Interviewer: The target is a winged helix-turn-helix transcriptional regulator from Streptomycetaceae, possibly just one domain of it. Its sequence: MRIADDLQRQIESGKIPPGAKLPGELELSEAYRVSAGTVRRAVRELRERGLVATLAAKGTYVVDQAAE

The binder is a nanobody, numbered sequentially along its chain, and starts as: QVQLVESGGGLVQAGGSLRLSCAASGFTASVWRMEWYRQAPGKEREGVARISDDGHGTRYADSVKGRFTISRDNAKNTVYLQMNSLKPEDTAVYYCNVLLLYPGGRFILYWGQGTQVTVSA

In silico complex, binder last:
Amino acid sequence: MRIADDLQRQIESGKIPPGAKLPGELELSEAYRVSAGTVRRAVRELRERGLVATLAAKGTYVVDQAAE
Amino acid sequence: QVQLVESGGGLVQAGGSLRLSCAASGFTASVWRMEWYRQAPGKEREGVARISDDGHGTRYADSVKGRFTISRDNAKNTVYLQMNSLKPEDTAVYYCNVLLLYPGGRFILYWGQGTQVTVSA
């Protein structure tokens, strides 16, 4: 799960900000030099961690935390 | 303002039951997912149960499967956690959260303040 951990670090640091749409599967596959299947598993892990949510046909978005 | 109100916590003997409630209000967004988390003293917060509208239904931590049941009342935007066969290791503060979906793909996560559950031997 190194890809999921790396994406989590980018989300936590704000490189991929709250509310942003993740790069698409092809773009991530090219950036990490892995298969589309590996990207899908990494994104699924991010969903299970609660960091992102996926809307069918629209994409995967970073979950934002509500201000107190 | 979005508000989450947890209730139903308390002191119970091992083997007993409690039912937690979390009522969400103050929004016009769709409720995408509701979860229960817990945190015991000196331990990291852990997920307990999840119910979602994204087609995945319910999920449970292995430590609670068969004993806890998550459910929701969509009309009231309320999630419940029925906790049966309680053990001392279930002692923790239980938090609900709600993931709201706003127009434009905006997912915003809100947390409640928590309710204490204490299970005596």
């Amino acid at each position: 799960m190194r890809i999921a951990d790396d994406l989590q670090r980018q989300i936590e640091s704000g490189k991929i900000p709250p509310g942003a749409k993740l790069p698409g599967e092809l773009e991530l596959s090219e950036a990490y030099r892995v298969s589309a299947g590996t990207v899908r598993r990494a994104v699924r892990e991010l969903r299970e961690r609660g960091l992102v949510a996926t809307l069918a046909a629209k994409g995967t978005y970073v979950v934002d935390q509500a201000a107190e | 303002q979005v508000q989450l109100v947890e209730s139903g916590g308390g002191l119970v003997q091992a083997g007993g039951s409690l039912r937690l409630s979390c009522a969400a209000s103050g929004f016009t967004a769709s409720v995408w997912r509701m979860e229960w988390y817990r945190q015991a003293p000196g331990k990291e917060r852990e997920g307990v149960a999840r119910i979602s509208d994204d087609g995945h239904g319910t999920r449970y931590a292995d430590s609670v499967k068969g004993r806890f049941t998550i459910s929701r009342d969509n009309a009231k935007n309320t999630v419940y956690l029925q906790m049966n066969s309680l053990k001392p290791e279930d002692t923790a503060v239980y938090y609900c959260n709600v993931l709201l979906l706003y127009p434009g793909g905006r997912f915003i996560l809100y947390w409640g303040q928590g309710t204490q559950v204490t299970v005596s031997a």

Where is the site?

Designer: All structures and outcomes here are model predictions, not experimental findings. The site spans the target's strand residues Ala53, Leu55 and Tyr61 and its loop from Val63 to Ala66. The binder meets it mainly with CDR3, which includes positions 99 to 110, helped by Trp32 of CDR1.

Interviewer: The first step is L101V with F107Y. The binder's Leu101 rests on the target's Leu55. Its Phe107 lies against the target's Ala53, Leu55, Tyr61 and Val63, and hydrogen-bonds to Asp64, backbone to backbone. Is the variant tighter or looser?

Designer: Far looser, the prediction says, with no reliable placement on the target. Valine shortens the reach and tyrosine brings a hydroxyl to a greasy patch; either could be responsible.

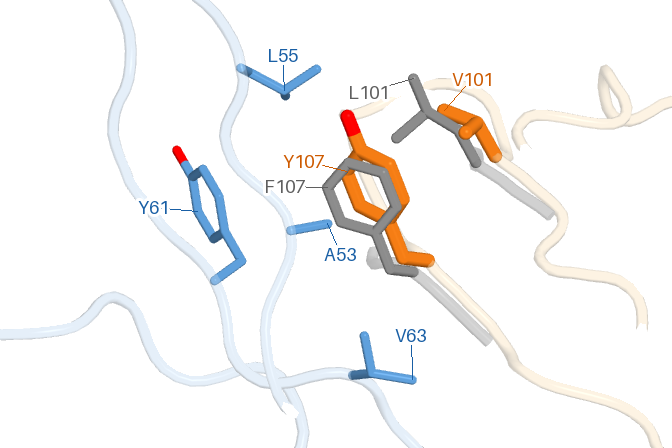
F107Y and L101V, overlaid on the earlier pose by the target's Ala53, Leu55, Tyr61 and Val63, with old side chains gray, new ones orange and target residues blue. Dashes in these pictures mark polar contacts in a single prediction; only those that persist from model to model count as bonds in the text.

Interviewer: Next, G105V and F107K replace that same ring and a glycine that grazes the target's Leu55 and Tyr61. Can this out-bind the running best?

Designer: No, it is predicted to fall far short, and no convincing complex forms. Burying a charge in the ring's place is probably costly, though valine might also strain the loop.

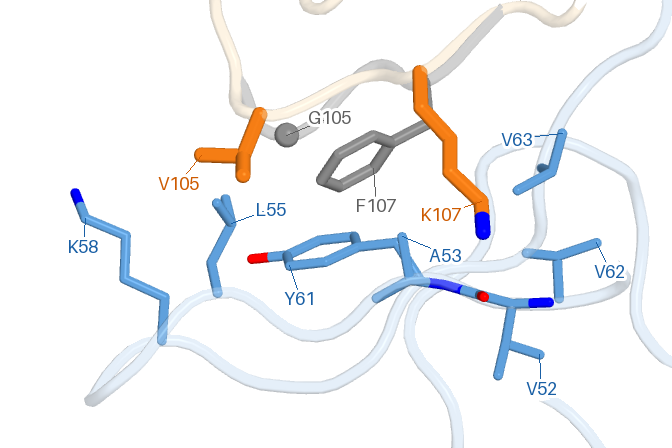
F107K and G105V, overlaid on the earlier pose near the target's Ala53, Leu55, Tyr61 and Val63.

Interviewer: Now R50H and Y110M. The binder's Arg50, in CDR2, brushes the target's Arg47 and Glu48, while Tyr110 leans on the target's Ala66. Does it bind more tightly?

Designer: No; computed binding is much weaker, without a dependable pose. Losing the tyrosine's flat face may matter, but the replacements can't be separated.

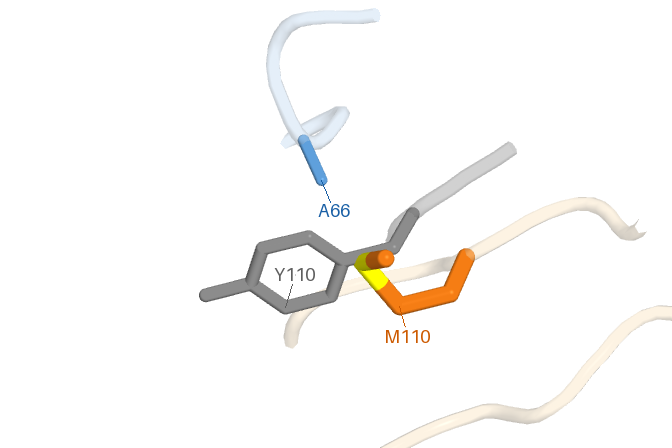
Y110M beside the target's Ala66.

Interviewer: L101R and I108T replace side chains touching the target's Leu55 and Ala66, respectively. Which direction does binding move?

Designer: Sharply downward in the model, which finds no settled pose. Both make nonpolar contacts more polar, a plausible cost.

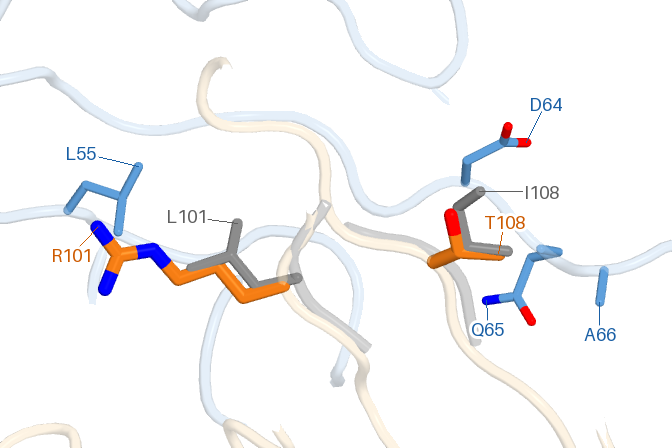
I108T and L101R with the target's Leu55, Asp64, Gln65 and Ala66.

Interviewer: Then S30D and G105H. Ser30, in CDR1, has no lasting target contact, and Gly105 only skims the surface. Is this variant worse at binding?

Designer: No, it's predicted to be better, and becomes the running best. His105 nestles against the target's Leu55, Lys58 and Tyr61, hydrogen-bonding to Tyr61. Filling that space likely helps, although Asp30, still out of contact, could contribute indirectly.

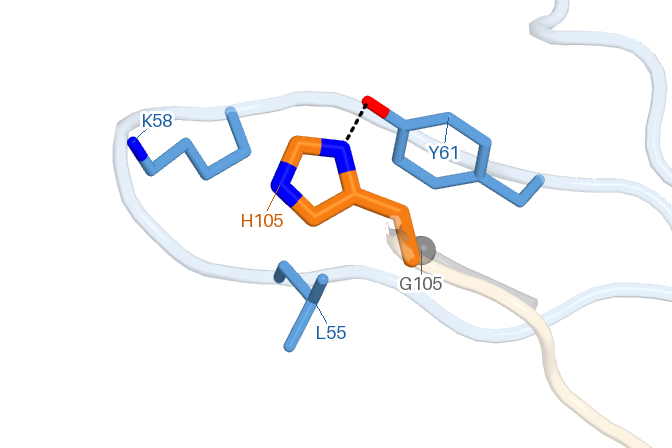
G105H among the target's Leu55, Lys58 and Tyr61.

Interviewer: From there, H105N swaps that histidine, and L99Y replaces a leucine touching the target's Val63. Tighter or looser?

Designer: Tighter, by prediction, so both carry forward. Tyr99 stays on Val63, while Asn105 contacts Leu55 and Tyr61 and hydrogen-bonds to Lys58 and Tyr61. The binder's Trp32 gains the target's Ala53, and Ile108 gains Asp64. Together these may outweigh a lost salt bridge from the binder's Arg59 to the target's Glu48.

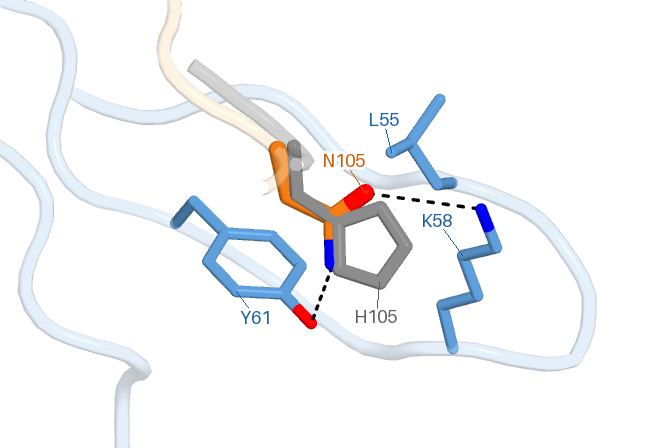
H105N with the target's Leu55, Lys58 and Tyr61.

Interviewer: Take I108F and Y110N. Both old residues touch the target's Ala66, and Ile108 also meets Asp64. Can this beat the running best?

Designer: No, its modelled binding is far weaker. Phe108 reaches Ala67 as well, but Asn110 hardly meets the target. Two hydrogen bonds vanish: Asn105 to the target's Lys58, and Leu109's backbone to Ala66's. That suggests the paired backbones are loosening.

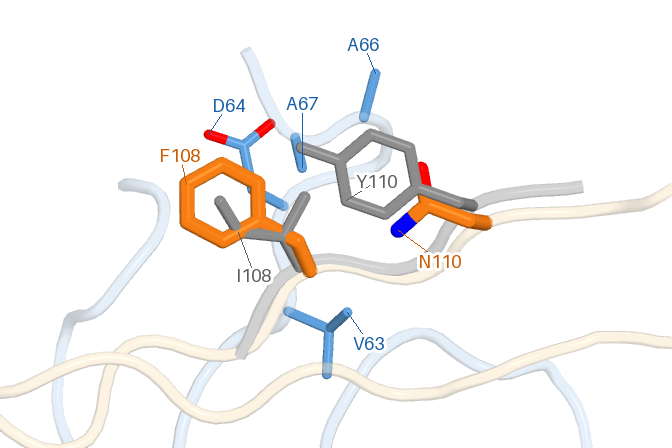
I108F and Y110N along the target's Val63, Asp64, Ala66 and Ala67.

Interviewer: Y99M and L101H replace the residues on the target's Val63 and Leu55. Is binding any tighter?

Designer: No, predicted binding is essentially unchanged, so the running best stays. Met99 touches Gly50 as well as Val63, but His101 only grazes Leu55 and Trp32 loses Ala53. The binder's Arg33 gains a hydrogen bond to the target's Arg47 backbone, and the Arg59 salt bridge returns. Gains and losses seem to cancel.

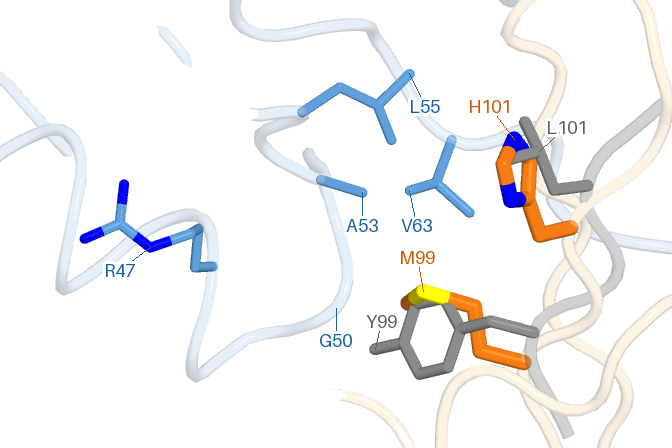
Y99M and L101H near the target's Arg47, Gly50, Leu55 and Val63.

Interviewer: Consider N105W, I108Q and Y110I. The asparagine bonds to the target's Lys58 and Tyr61; the other two cover Ala66. Which way does binding go?

Designer: Steeply downward, as computed, leaving no trustworthy pose. Tryptophan may be too bulky there, but both Ala66 partners change too.

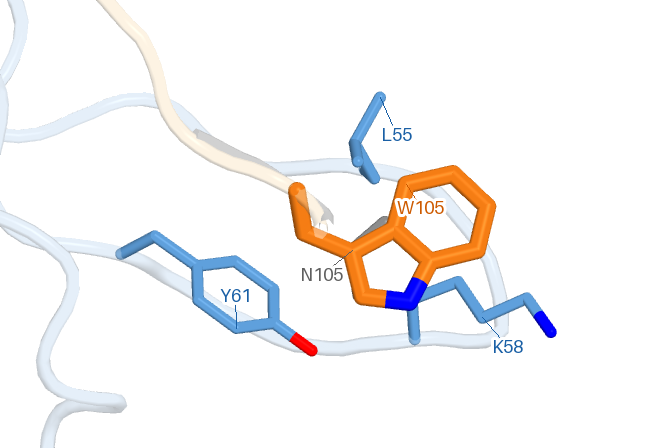
N105W by the target's Leu55, Lys58 and Tyr61.

Interviewer: Y99T, F107V and I108R alter the contact with the target's Val63, the central ring, and the contact with Asp64 and Ala66. Is this worse?

Designer: Yes, predicted to be much worse, with no clear docking. Arginine might suit Asp64 in principle, but two rings shrink, probably leaving the nonpolar patch poorly covered.

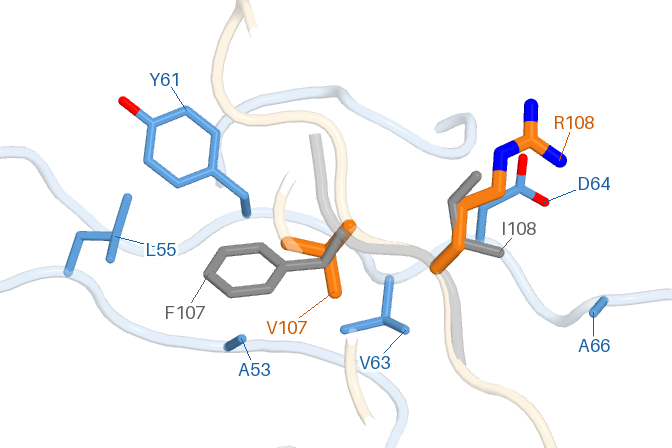
F107V and I108R, overlaid on the earlier pose by the target's Leu55, Tyr61, Val63, Asp64 and Ala66.

Interviewer: Y99H and F107G again replace the two rings that share the target's Val63. Tighter or looser?

Designer: Much looser in the prediction, and the placement is uncertain. Glycine could still make the backbone bond, but has no side chain to cover the patch, which I suspect dominates.

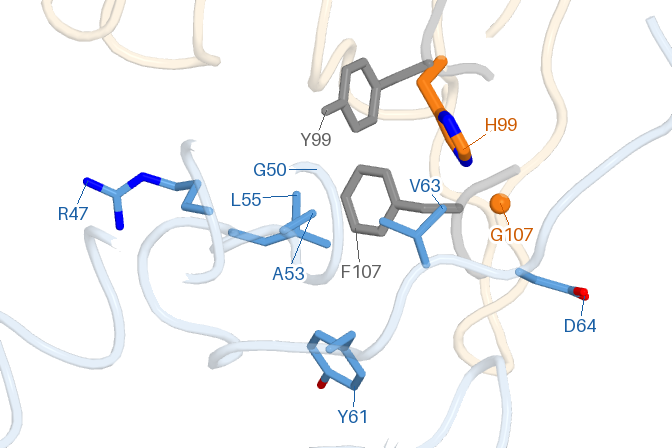
F107G and Y99H near the target's Ala53, Leu55, Tyr61 and Val63.

Interviewer: Now N105D and I108M, where asparagine bonds to the target's Lys58 and Tyr61, and isoleucine meets Asp64 and Ala66. Can the variant out-bind the running best?

Designer: No, it is expected to fall well short. Yet Asp105 keeps the Tyr61 bond and forms a salt bridge with Lys58, and Met108 keeps both partners. The contacts don't explain this loss.

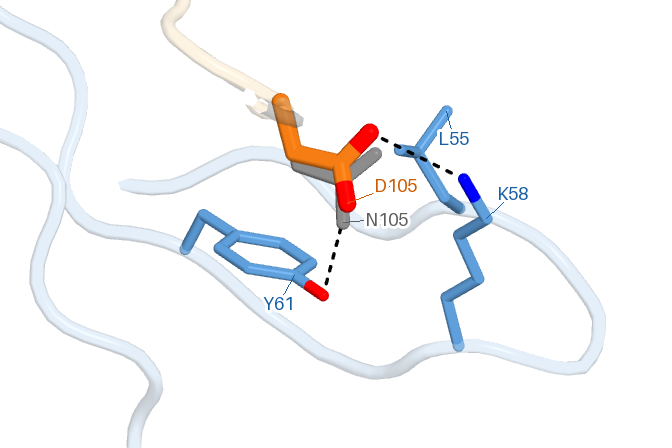
N105D beside the target's Leu55, Lys58 and Tyr61.

Interviewer: N105H and I108V change those same positions, along with S52D at a CDR2 serine lacking stable target contact. Does this bind more tightly?

Designer: Yes, it is predicted to, and all three enter the running best. His105 again lies against Leu55, Lys58 and Tyr61, bonding to Tyr61. Val108 retains Asp64 and Ala66, and Asp52 makes no lasting contact. The contacts offer no clear cause, and since histidine and asparagine each arrive with other replacements, I can't rank them.

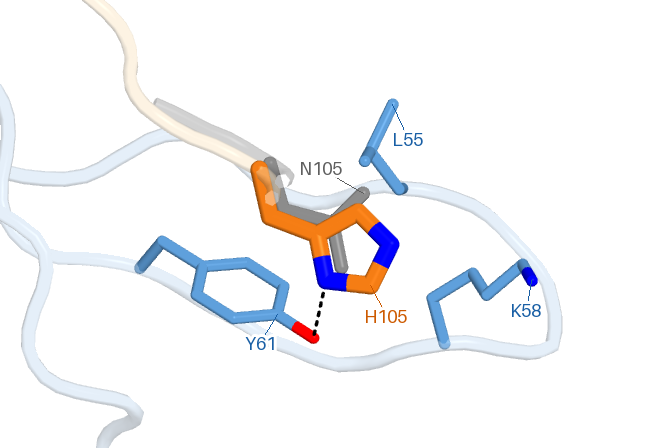
N105H with the target's Leu55, Lys58 and Tyr61.

Interviewer: Y99T and H105S replace the tyrosine on the target's Val63 and that histidine. With them comes L109I, where the binder's backbone bonds to the target's Asp64 and Ala66. Where does binding move?

Designer: Far downward, in the model. Ile109 keeps those bonds and touches Val63 and Gln65, but Thr99 scarcely reaches Val63, Ser105 contacts only Tyr61, and Trp32 loses Ala53. The smaller side chains probably leave gaps.

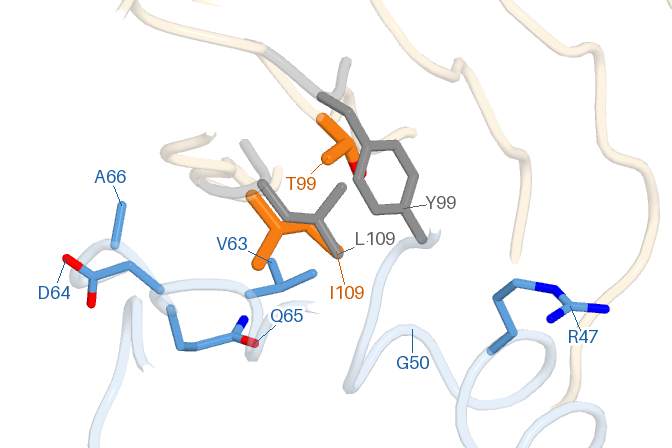
L109I and Y99T near the target's Val63, Asp64, Gln65 and Ala66.

Interviewer: L101Q and H105M replace two residues touching the target's Leu55, one also bonded to Tyr61. Is the variant worse?

Designer: Yes, computed to be far worse, with no credible pose. Methionine can't replace histidine's hydrogen bond, which may matter, though glutamine could share the blame.

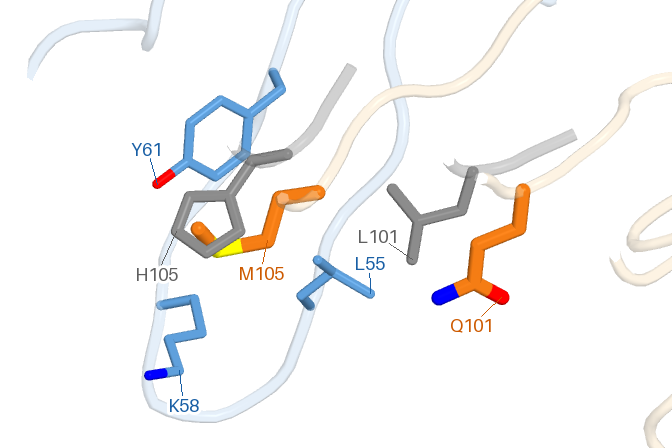
H105M and L101Q by the target's Leu55, Lys58 and Tyr61.

Interviewer: H105F and Y110L change that histidine and the tyrosine on the target's Ala66. Tighter or looser?

Designer: Predicted to be far looser. Phe105 touches the same three residues without the Tyr61 bond. Leu110 keeps Ala66, Leu109 gains Gln65, and Val108 loses Asp64. The missing bond or the missing tyrosine ring could explain it.

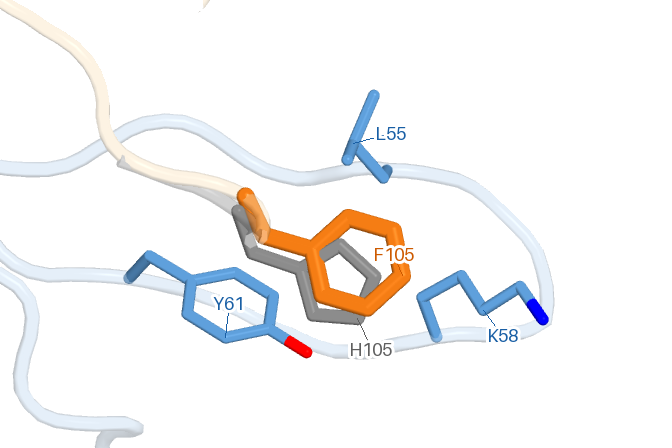
H105F among the target's Leu55, Lys58 and Tyr61.

Interviewer: Then A29F, Y99L and H105D. Ala29, in CDR1, has no regular target contact, Tyr99 touches the target's Val63, and His105 bonds to Tyr61. Can this outdo the running best?

Designer: No, it falls far short in the prediction and has no secure pose. Leu99 is present in earlier designs that do dock, so Asp105 or Phe29 seems the likelier cause.

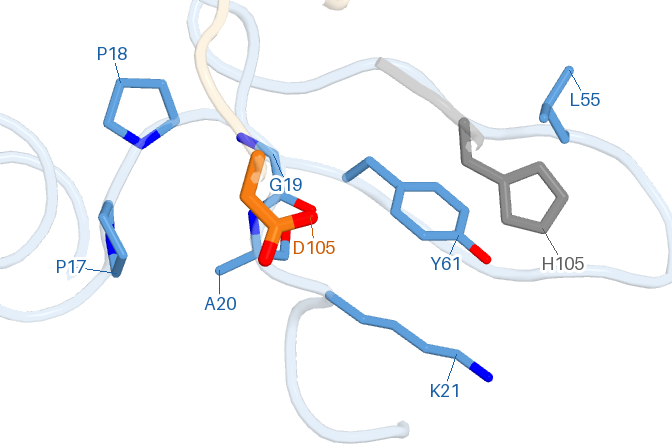
H105D, overlaid on the earlier pose, with the target's Pro17 to Lys21, Leu55 and Tyr61.

Interviewer: Which design is best overall?

Designer: The one carrying S30D, S52D, L99Y, G105H and I108V. It is predicted to bind far better than the start, with moderate confidence in its interface. Its sequence: QVQLVESGGGLVQAGGSLRLSCAASGFTADVWRMEWYRQAPGKEREGVARIDDDGHGTRYADSVKGRFTISRDNAKNTVYLQMNSLKPEDTAVYYCNVYLLYPGHRFVLYWGQGTQVTVSA

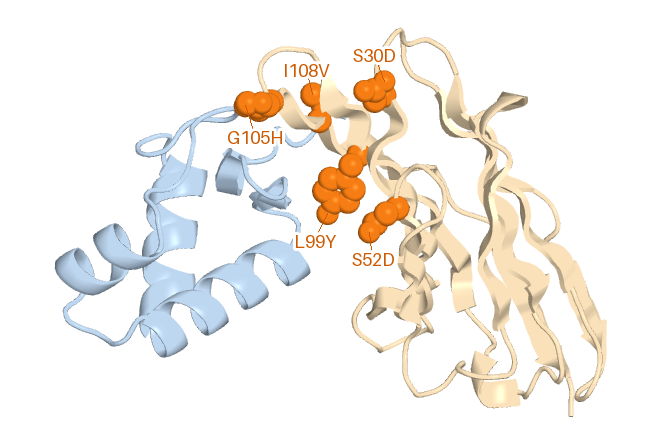
The whole final complex, with the target pale blue, the binder pale orange and side chains differing from the start as orange spheres.

Interviewer: What does this target want from a binder?

Designer: The predictions favor Phe107 over the target's Ala53, Leu55, Tyr61 and Val63, flanked by Trp32 and Leu101, with the backbones of 107 and 109 bonded to the target's Asp64 and Ala66. At 105 they favor histidine or asparagine, neutral partners for Tyr61's hydrogen bond. Position 99 suits a sizeable side chain on Val63, such as tyrosine or methionine, while valine or isoleucine at 108 and tyrosine at 110 cover Ala66.

They argue against replacing Phe107 or Tyr110, shrinking 99 to threonine, or putting aspartate, serine or a greasy side chain at 105. Every step combines replacements, so these preferences remain inferences.